Paired mutations in an antibody Fv modelled against SdhE

The only tryptophan of SdhE, an FAD assembly factor from Alphaproteobacteria, lies in a helix of the largely helical site examined here. Nothing was tested at the bench: all structures and effects on binding were computed.

Target: MTDDLEAARKRLSYRAHHRGTKEMDLILGPFADLFLPGYDATKLARFEAVLDQSDADLLSWVTGQSPLGQGADIELLGEVVAFAHKGLAK

Starting Fv: VH: EVQLVESGGGLVQPGGSLRLSCAASGFYVHYYEIHWVRQAPGKGLEWVASILPIGDETYYADSVKGRFTISADTSKNTAYLQMNSLRAEDTAVYYCARFIKVPVLNFYSAYWGQGTLVTVSS VL: DIQMTQSPSSLSASVGDRVTITCRASQSIDDGLAWYQQKPGKAPKLLIYSADTLESGVPSRFSGSRSGTDFTLTISSLQPEDFATYYCQQYEYDVYTFGEGTKVEIK

Predicted complex (target, then binder):
Amino acid sequence: MTDDLEAARKRLSYRAHHRGTKEMDLILGPFADLFLPGYDATKLARFEAVLDQSDADLLSWVTGQSPLGQGADIELLGEVVAFAHKGLAK
Amino acid sequence: EVQLVESGGGLVQPGGSLRLSCAASGFYVHYYEIHWVRQAPGKGLEWVASILPIGDETYYADSVKGRFTISADTSKNTAYLQMNSLRAEDTAVYYCARFIKVPVLNFYSAYWGQGTLVTVSS
Amino acid sequence: DIQMTQSPSSLSASVGDRVTITCRASQSIDDGLAWYQQKPGKAPKLLIYSADTLESGVPSRFSGSRSGTDFTLTISSLQPEDFATYYCQQYEYDVYTFGEGTKVEIK
Repeated sequence: MTDDLEAARKRLSYRAHHRGTKEMDLILGPFADLFLPGYDATKLARFEAVLDQSDADLLSWVTGQSPLGQGADIELLGEVVAFAHKGLAK
Repeated sequence: EVQLVESGGGLVQPGGSLRLSCAASGFYVHYYEIHWVRQAPGKGLEWVASILPIGDETYYADSVKGRFTISADTSKNTAYLQMNSLRAEDTAVYYCARFIKVPVLNFYSAYWGQGTLVTVSS
Repeated sequence: DIQMTQSPSSLSASVGDRVTITCRASQSIDDGLAWYQQKPGKAPKLLIYSADTLESGVPSRFSGSRSGTDFTLTISSLQPEDFATYYCQQYEYDVYTFGEGTKVEIK
């Protein structure tokens, strides 16, 4: 159980760091580094669903070019968007 | 289509209170920063306050701390600026804005509402 | 709060002139600096962000630059529609700050 959880964290961290676009690597990689260590199995599954979104959609939500609308797991998508906006060093 | 519509401006006496509303459409206000910026007649722009509703994170300019409170009601997709202890120098057009920054991408964008006039006068 | 010192407060120029407006930040803001144009009765319009990146649809005669905490907006050849007030804005920190503005008037 604990080993399966850590294996899932590593797999999802790899996916977050190895997107099809540089822009999404720069957002999802650091997000995963910061938050995945604290996720339980349920939240890891929710994060996997976020990673299943296309980079074009994720980027458009991050930049506000398309509004983040009602949909499956909009709360976690919104956390990723807020993370991208906050910046780290302030 | 993104829209921000300010309302609630008007004439109020010094020491009075007023609540401004910023109704958003075309995006879900819960996930984006909403800002208030004011401009006194014939004067420059002054940033007032911001909220990021998902984290309930609020920030204020020193000129309004303790008197103004920014809030959001995500069920109405609306942000608010509660203004108390109003002074003549608070007379301004108040703009609601959505500012988006993505530091790691060197990205910034701004969308502004039309503004609502607040006049603080005897 | 971060102070943004903008200069000059106003200037007079002719069509075709090169115009330069400066902002100085009271502390480092990295590239977290935007420039806006505002005409009477209108909301500000974003021209430049990240100190030197031109917003979509903004004419190439506008440019921005940075040297440390000093930021410059340049209009290479002033056009009739460029007579307006210009503001810098720092957005590097959680509290945002505008410069006092520069009114560009016809000579």

HC and LC denote the antibody's heavy and light chains, each numbered sequentially; unprefixed residues belong to SdhE. Initially, HC Tyr32 hydrogen-bonded to the backbone of Trp61, HC Glu57 formed a salt bridge with Lys86, and CDR-H3 laid mostly nonpolar side chains across the site. Each mutant was built on and compared with the baseline, the best design up to that point.

(1) Variant HC Phe107His/LC Tyr93Phe showed decreased predicted affinity relative to the baseline. In CDR-H3, the more polar histidine still rested against Thr63, while LC position 93 made no lasting contact with either side chain. HC Pro103 left Gly87 and HC Tyr28 reached Leu68, but these shifts offered no clear explanation.

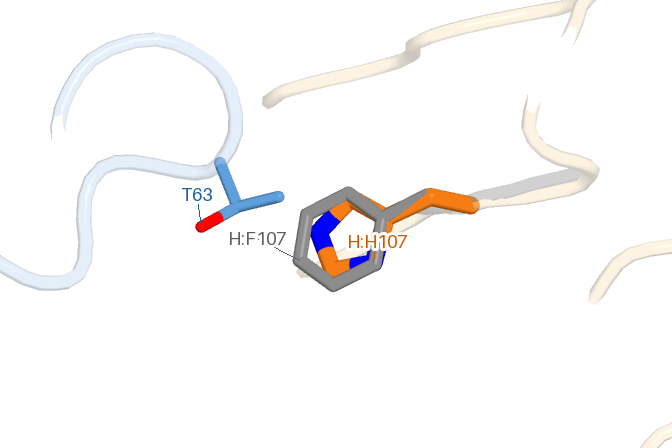
HC Phe107His beside Thr63, with the old side chain gray, the new one orange and target residues blue. Here and below, any dashes link polar atoms that lie close in one sampled model; a bond that most other predictions lack is treated as absent in the text.

(2) In the HC Phe107Trp/Ser109Gly mutant, predicted recognition of SdhE was about equal to that of the baseline, which was retained. Tryptophan covered Thr63 as phenylalanine had, and glycine gave up only a glancing contact with that residue. A larger ring apparently fitted at HC position 107.

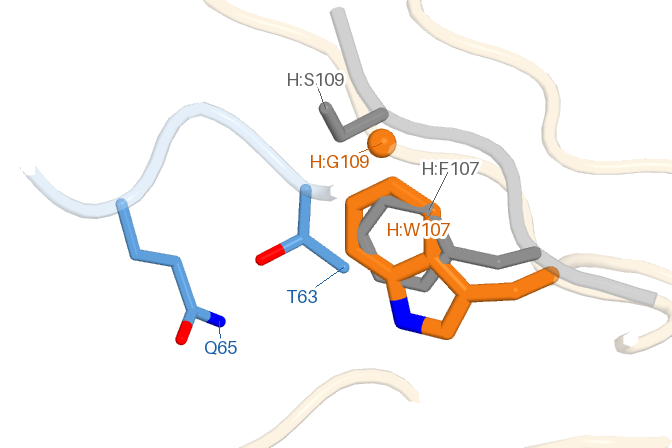
HC Phe107Trp/Ser109Gly with Thr63 and Gln65.

(3) Following HC Ile100Gly/Phe107Trp, modelled affinity decreased. The tryptophan lay against Thr63 and Gln65 and hydrogen-bonded to the Thr63 backbone. However, HC Ile100 had packed against Thr63 and His85, whereas glycine only grazed His85. Since tryptophan was tolerated in mutant 2, the missing branched side chain was the likelier cause.

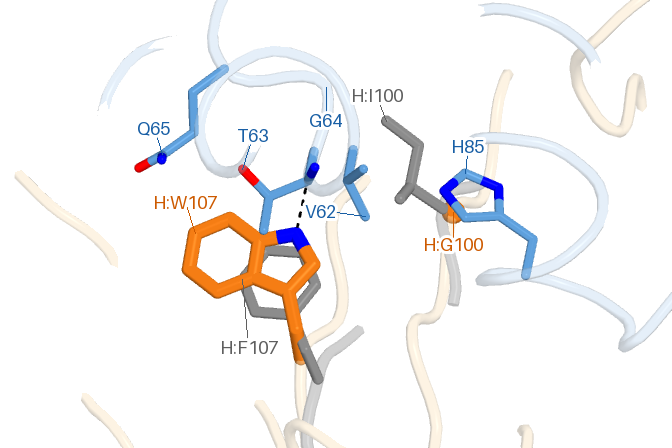
HC Ile100Gly/Phe107Trp with Val62, Thr63, Gly64, Gln65 and His85.

(4) HC Glu57Trp/Val102Leu was expected to weaken the complex. In CDR-H2, tryptophan replaced the salt bridge to Lys86 with packing. In CDR-H3, leucine kept valine's contacts with Val62 and Ala84 and added Thr63 and His85, while HC Tyr31 lost Leu68. Either the missing charge pair or crowding by leucine could have been responsible.

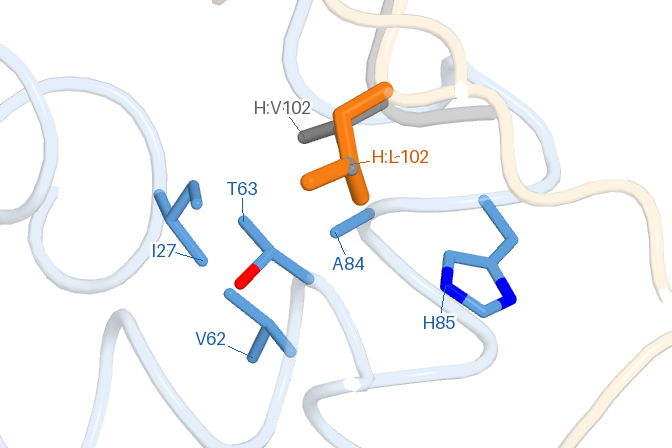
HC Val102Leu with Ile27, Val62, Thr63, Ala84 and His85.

(5) On the model's prediction, HC Glu57Ile/Phe107Tyr made binding stronger, and this mutant became the baseline. Isoleucine had no steady contact with SdhE, but HC Glu33 in CDR-H1 took over the salt bridge to Lys86, perhaps because a competing carboxylate was gone. Tyrosine preserved the ring against Thr63. The two contributions could not be separated.

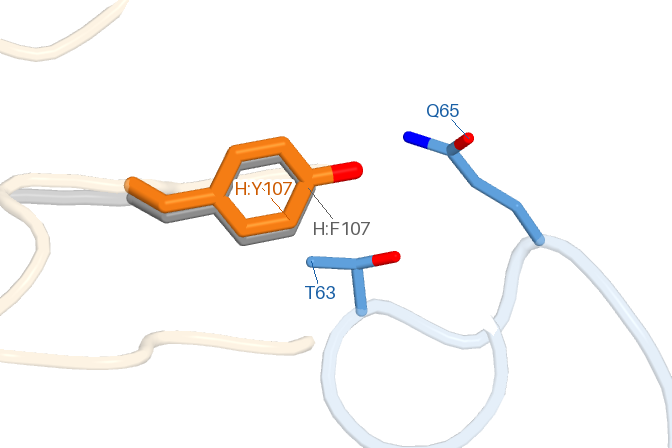
HC Phe107Tyr with Thr63 and Gln65.

(6) The HC Glu33Thr/Val104Leu mutant was predicted to bind less avidly than the baseline. Short, uncharged threonine lost the salt bridge and scarcely reached Lys86, a plausible cost. In CDR-H3, HC position 104 moved from Leu26 to Ile27 and HC Leu105 picked up Leu26, so the hydrophobic contacts there were mainly rearranged.

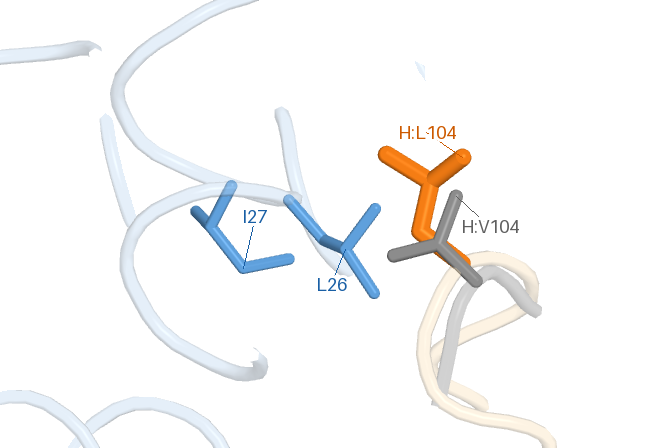
HC Val104Leu with Leu26 and Ile27.

(7) Variant HC Tyr28Ser/Leu52Trp roughly matched the baseline in computed affinity and was not carried forward. Serine abandoned tyrosine's CDR-H1 contacts with Leu68 and Ile74, while tryptophan in CDR-H2 stayed on Lys86 and added Ala82. Loss and gain may have cancelled, or both may have mattered little.

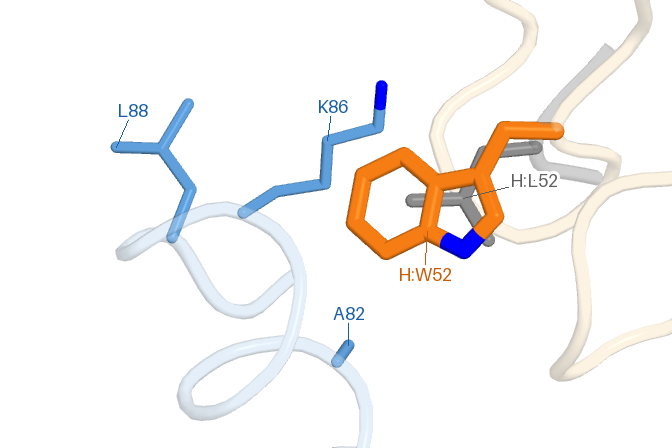
HC Leu52Trp with Ala82, Lys86 and Leu88.

(8) In the HC Lys101Leu/Leu105Tyr mutant, modelled recognition was far poorer than in the baseline. HC position 101 only brushed Ala84 and His85, before and after. Tyrosine extended leucine's contacts with Glu23 and Ile27 to Met24 and Leu59, but HC Arg98 lost its hydrogen bond to the Gly64 backbone and HC Val102 left Ala84. The mutations may have unseated CDR-H3.

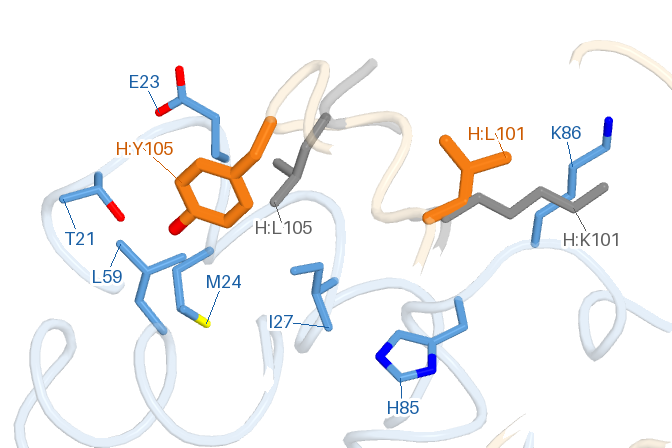
HC Lys101Leu/Leu105Tyr with target residues including Glu23, Met24, Ile27, Leu59 and His85.

(9) Following HC Lys101Leu/Val104Trp, predicted affinity fell sharply. The complex could not be modelled reliably, so new contacts were unknown. Tryptophan may have been too bulky where valine had met Leu26. Alternatively, the shared mutation in this and the previous mutant suggested that HC Lys101 mattered despite its marginal contacts.

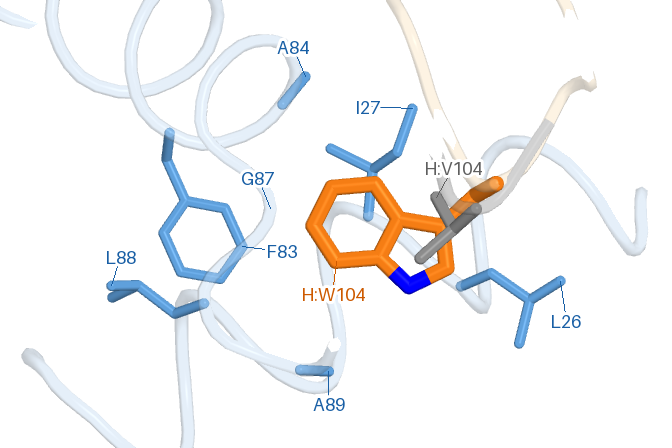
HC Val104Trp with target residues including Leu26, Ile27, Phe83 and Ala84.

(10) HC Tyr32Asn/Val102Phe was expected to weaken the complex greatly. Again, no dependable binding geometry emerged. Asparagine removed the CDR-H1 ring that had lain against Val81 and His85, and phenylalanine introduced a ring where compact valine had met Val62 and Ala84. Either could have spoiled the fit.

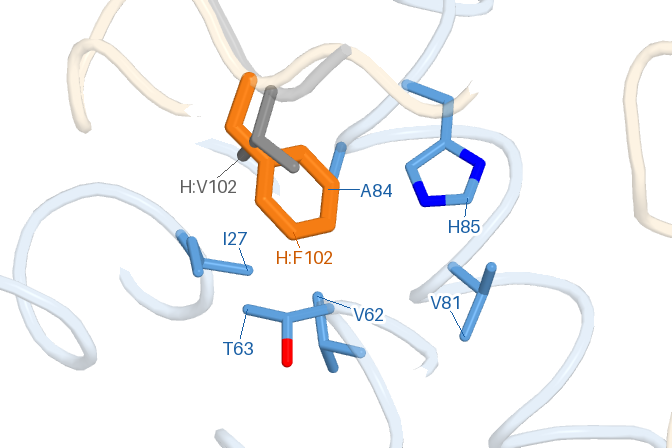
HC Val102Phe with Ile27, Val62, Thr63, Val81, Ala84 and His85.

(11) By this prediction, HC Glu33Asp/Tyr107Asn made binding weaker. Aspartate kept the salt bridge to Lys86 but lacked the packing of the longer glutamate, and asparagine was left with only slight contact to Thr63. HC Tyr28 also lost Leu68, and HC Val102 lost Ala84. Polar groups alone seemed a poor substitute for the surface removed.

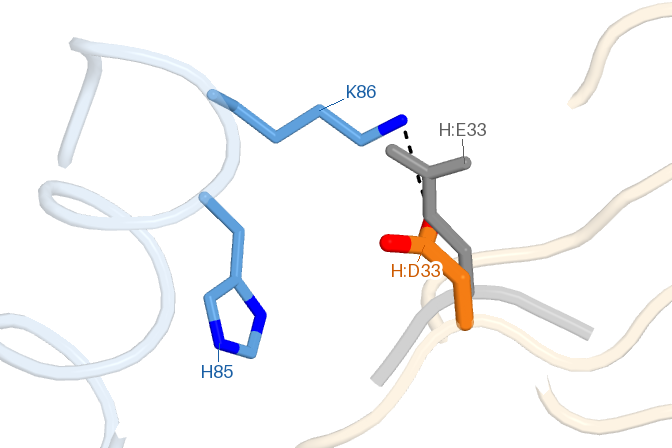
HC Glu33Asp with His85 and Lys86.

(12) The HC Tyr32Phe/LC Val95Leu mutant was predicted to bind more avidly than the baseline and replaced it. Phenylalanine remained against Val81 and His85 without the hydrogen bond to Trp61. That bond may not have repaid the cost of stripping water from the hydroxyl. LC position 95, in CDR-L3, had no stable target contact in either form, although an indirect contribution was possible.

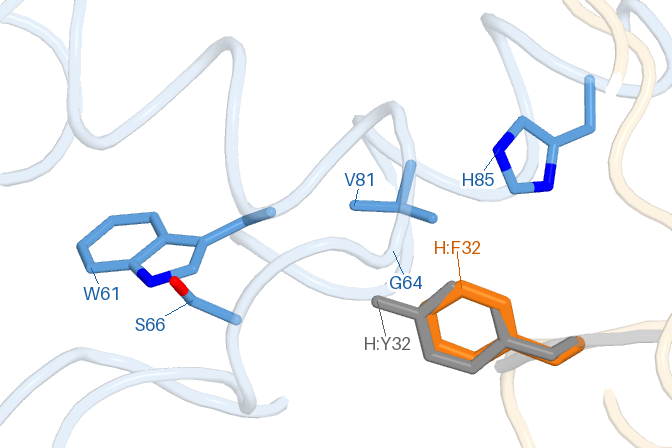
HC Tyr32Phe with Trp61, Gly64, Ser66, Val81 and His85.

(13) Variant HC Phe32Gln/Val102Leu showed greatly decreased computed affinity. Glutamine hardly touched Val81 and His85. Leucine again reached Thr63 and His85, but HC Ile100 lost Thr63, and HC Tyr107 gained a backbone hydrogen bond there without rescuing the design. As in mutant 10, removal of the ring coincided with enlargement of HC position 102, so neither was isolated.

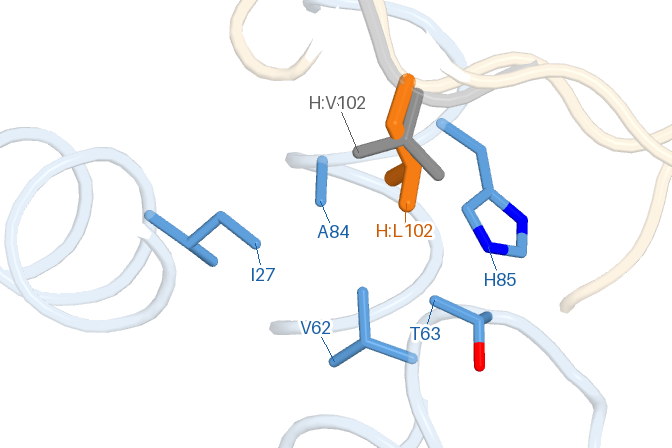
HC Val102Leu with Ile27, Val62, Thr63, Ala84 and His85.

(14) In the HC Tyr28Arg/Glu33Ala mutant, predicted recognition was poorer than in the baseline. Arginine left Leu68 and only skimmed Ile74. Alanine made no steady contact with Lys86, and a further salt bridge to that lysine, from LC Asp94, also disappeared. Because HC Tyr28 had seemed expendable in mutant 7, lost charge pairing was the more plausible cause.

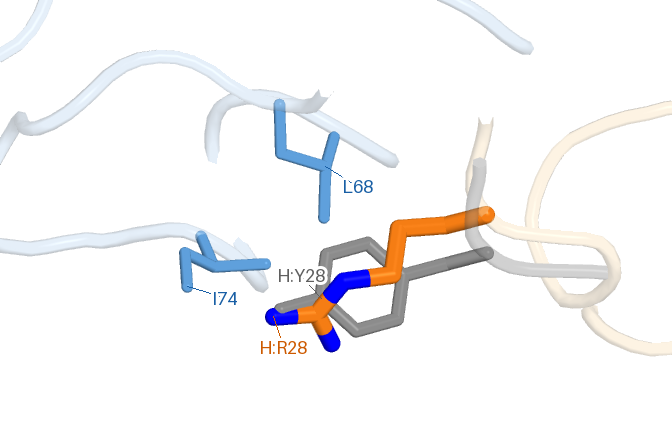
HC Tyr28Arg with Leu68 and Ile74.

(15) Following HC Phe32Tyr/Tyr107Phe, modelled affinity decreased. Both mutations restored starting residues. The hydrogen bond to Trp61 returned, and both rings kept their packing partners. The result favored phenylalanine at HC position 32, tyrosine at HC position 107, or both, although the contacts did not show why.

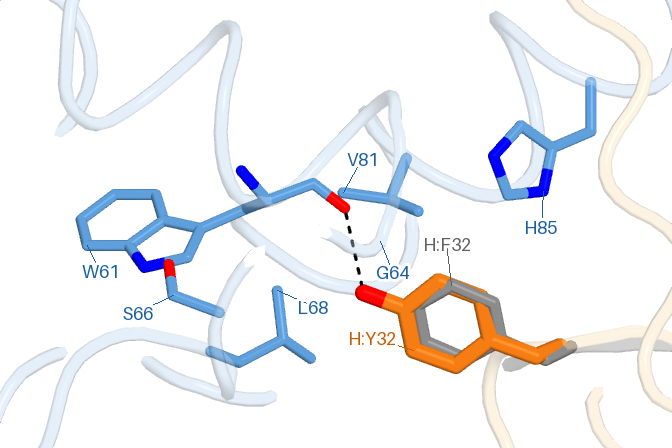
HC Phe32Tyr with Trp61, Gly64, Ser66, Leu68, Val81 and His85.

(16) HC Tyr28Pro/His30Lys was expected to strengthen the complex and was adopted. Proline kept Leu68 but relinquished Ile74, and HC position 30 made no lasting contact as histidine or lysine. HC Tyr107 gained a hydrogen bond to the Thr63 backbone, while HC Ile54 left Ala82. Proline may have stiffened CDR-H1 usefully, but the contacts did not establish this.

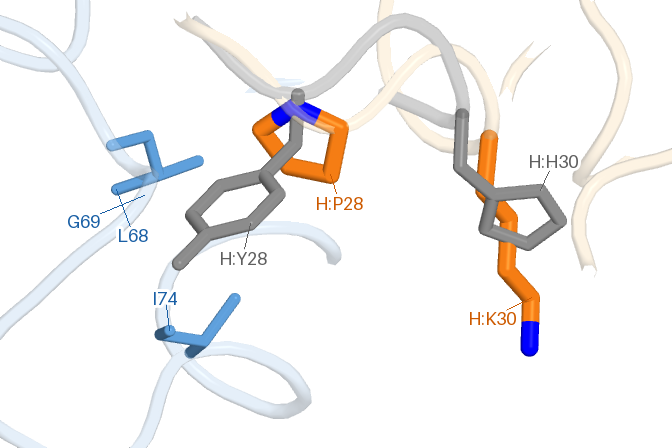
HC Tyr28Pro/His30Lys with Leu68, Gly69 and Ile74.

Mutant 16 was the best design overall, with a confidently modelled interface and far better predicted binding than the starting Fv. It carried HC Tyr28Pro/His30Lys/Tyr32Phe/Glu57Ile/Phe107Tyr and LC Val95Leu.

Final Fv: VH: EVQLVESGGGLVQPGGSLRLSCAASGFPVKYFEIHWVRQAPGKGLEWVASILPIGDITYYADSVKGRFTISADTSKNTAYLQMNSLRAEDTAVYYCARFIKVPVLNYYSAYWGQGTLVTVSS VL: DIQMTQSPSSLSASVGDRVTITCRASQSIDDGLAWYQQKPGKAPKLLIYSADTLESGVPSRFSGSRSGTDFTLTISSLQPEDFATYYCQQYEYDLYTFGEGTKVEIK

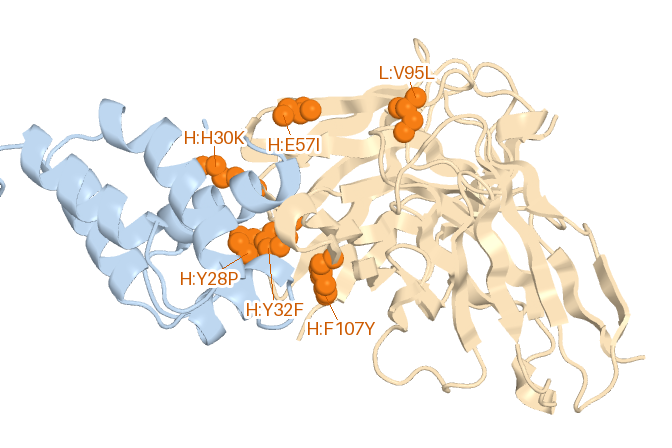
The final complex, with SdhE pale blue, the Fv pale orange and side chains differing from the start as orange spheres.

Although pairing the mutations left individual assignments tentative, the predictions favored an aromatic ring against Val81 and His85 (HC Phe32) and a large aromatic side chain against Thr63 (HC Tyr107). Lys86 was best served by carboxylates from HC Glu33 and LC Asp94. The favored CDR-H3 kept aliphatic side chains of modest size: HC Ile100 on Thr63 and His85, HC Val102 on Val62 and Ala84, HC Val104 on Leu26, and HC Leu105 on Glu23 and Ile27. It also retained the hydrogen bond from HC Arg98 to the Gly64 backbone.

The predictions disfavored designs that enlarged HC positions 102, 104 or 105, removed the HC Ile100 side chain, replaced HC Lys101 with leucine, shortened HC Glu33, or exchanged the rings at HC positions 32 and 107 for amides. Added contacts did not reliably help, and the hydrogen bond to Trp61 was dispensable.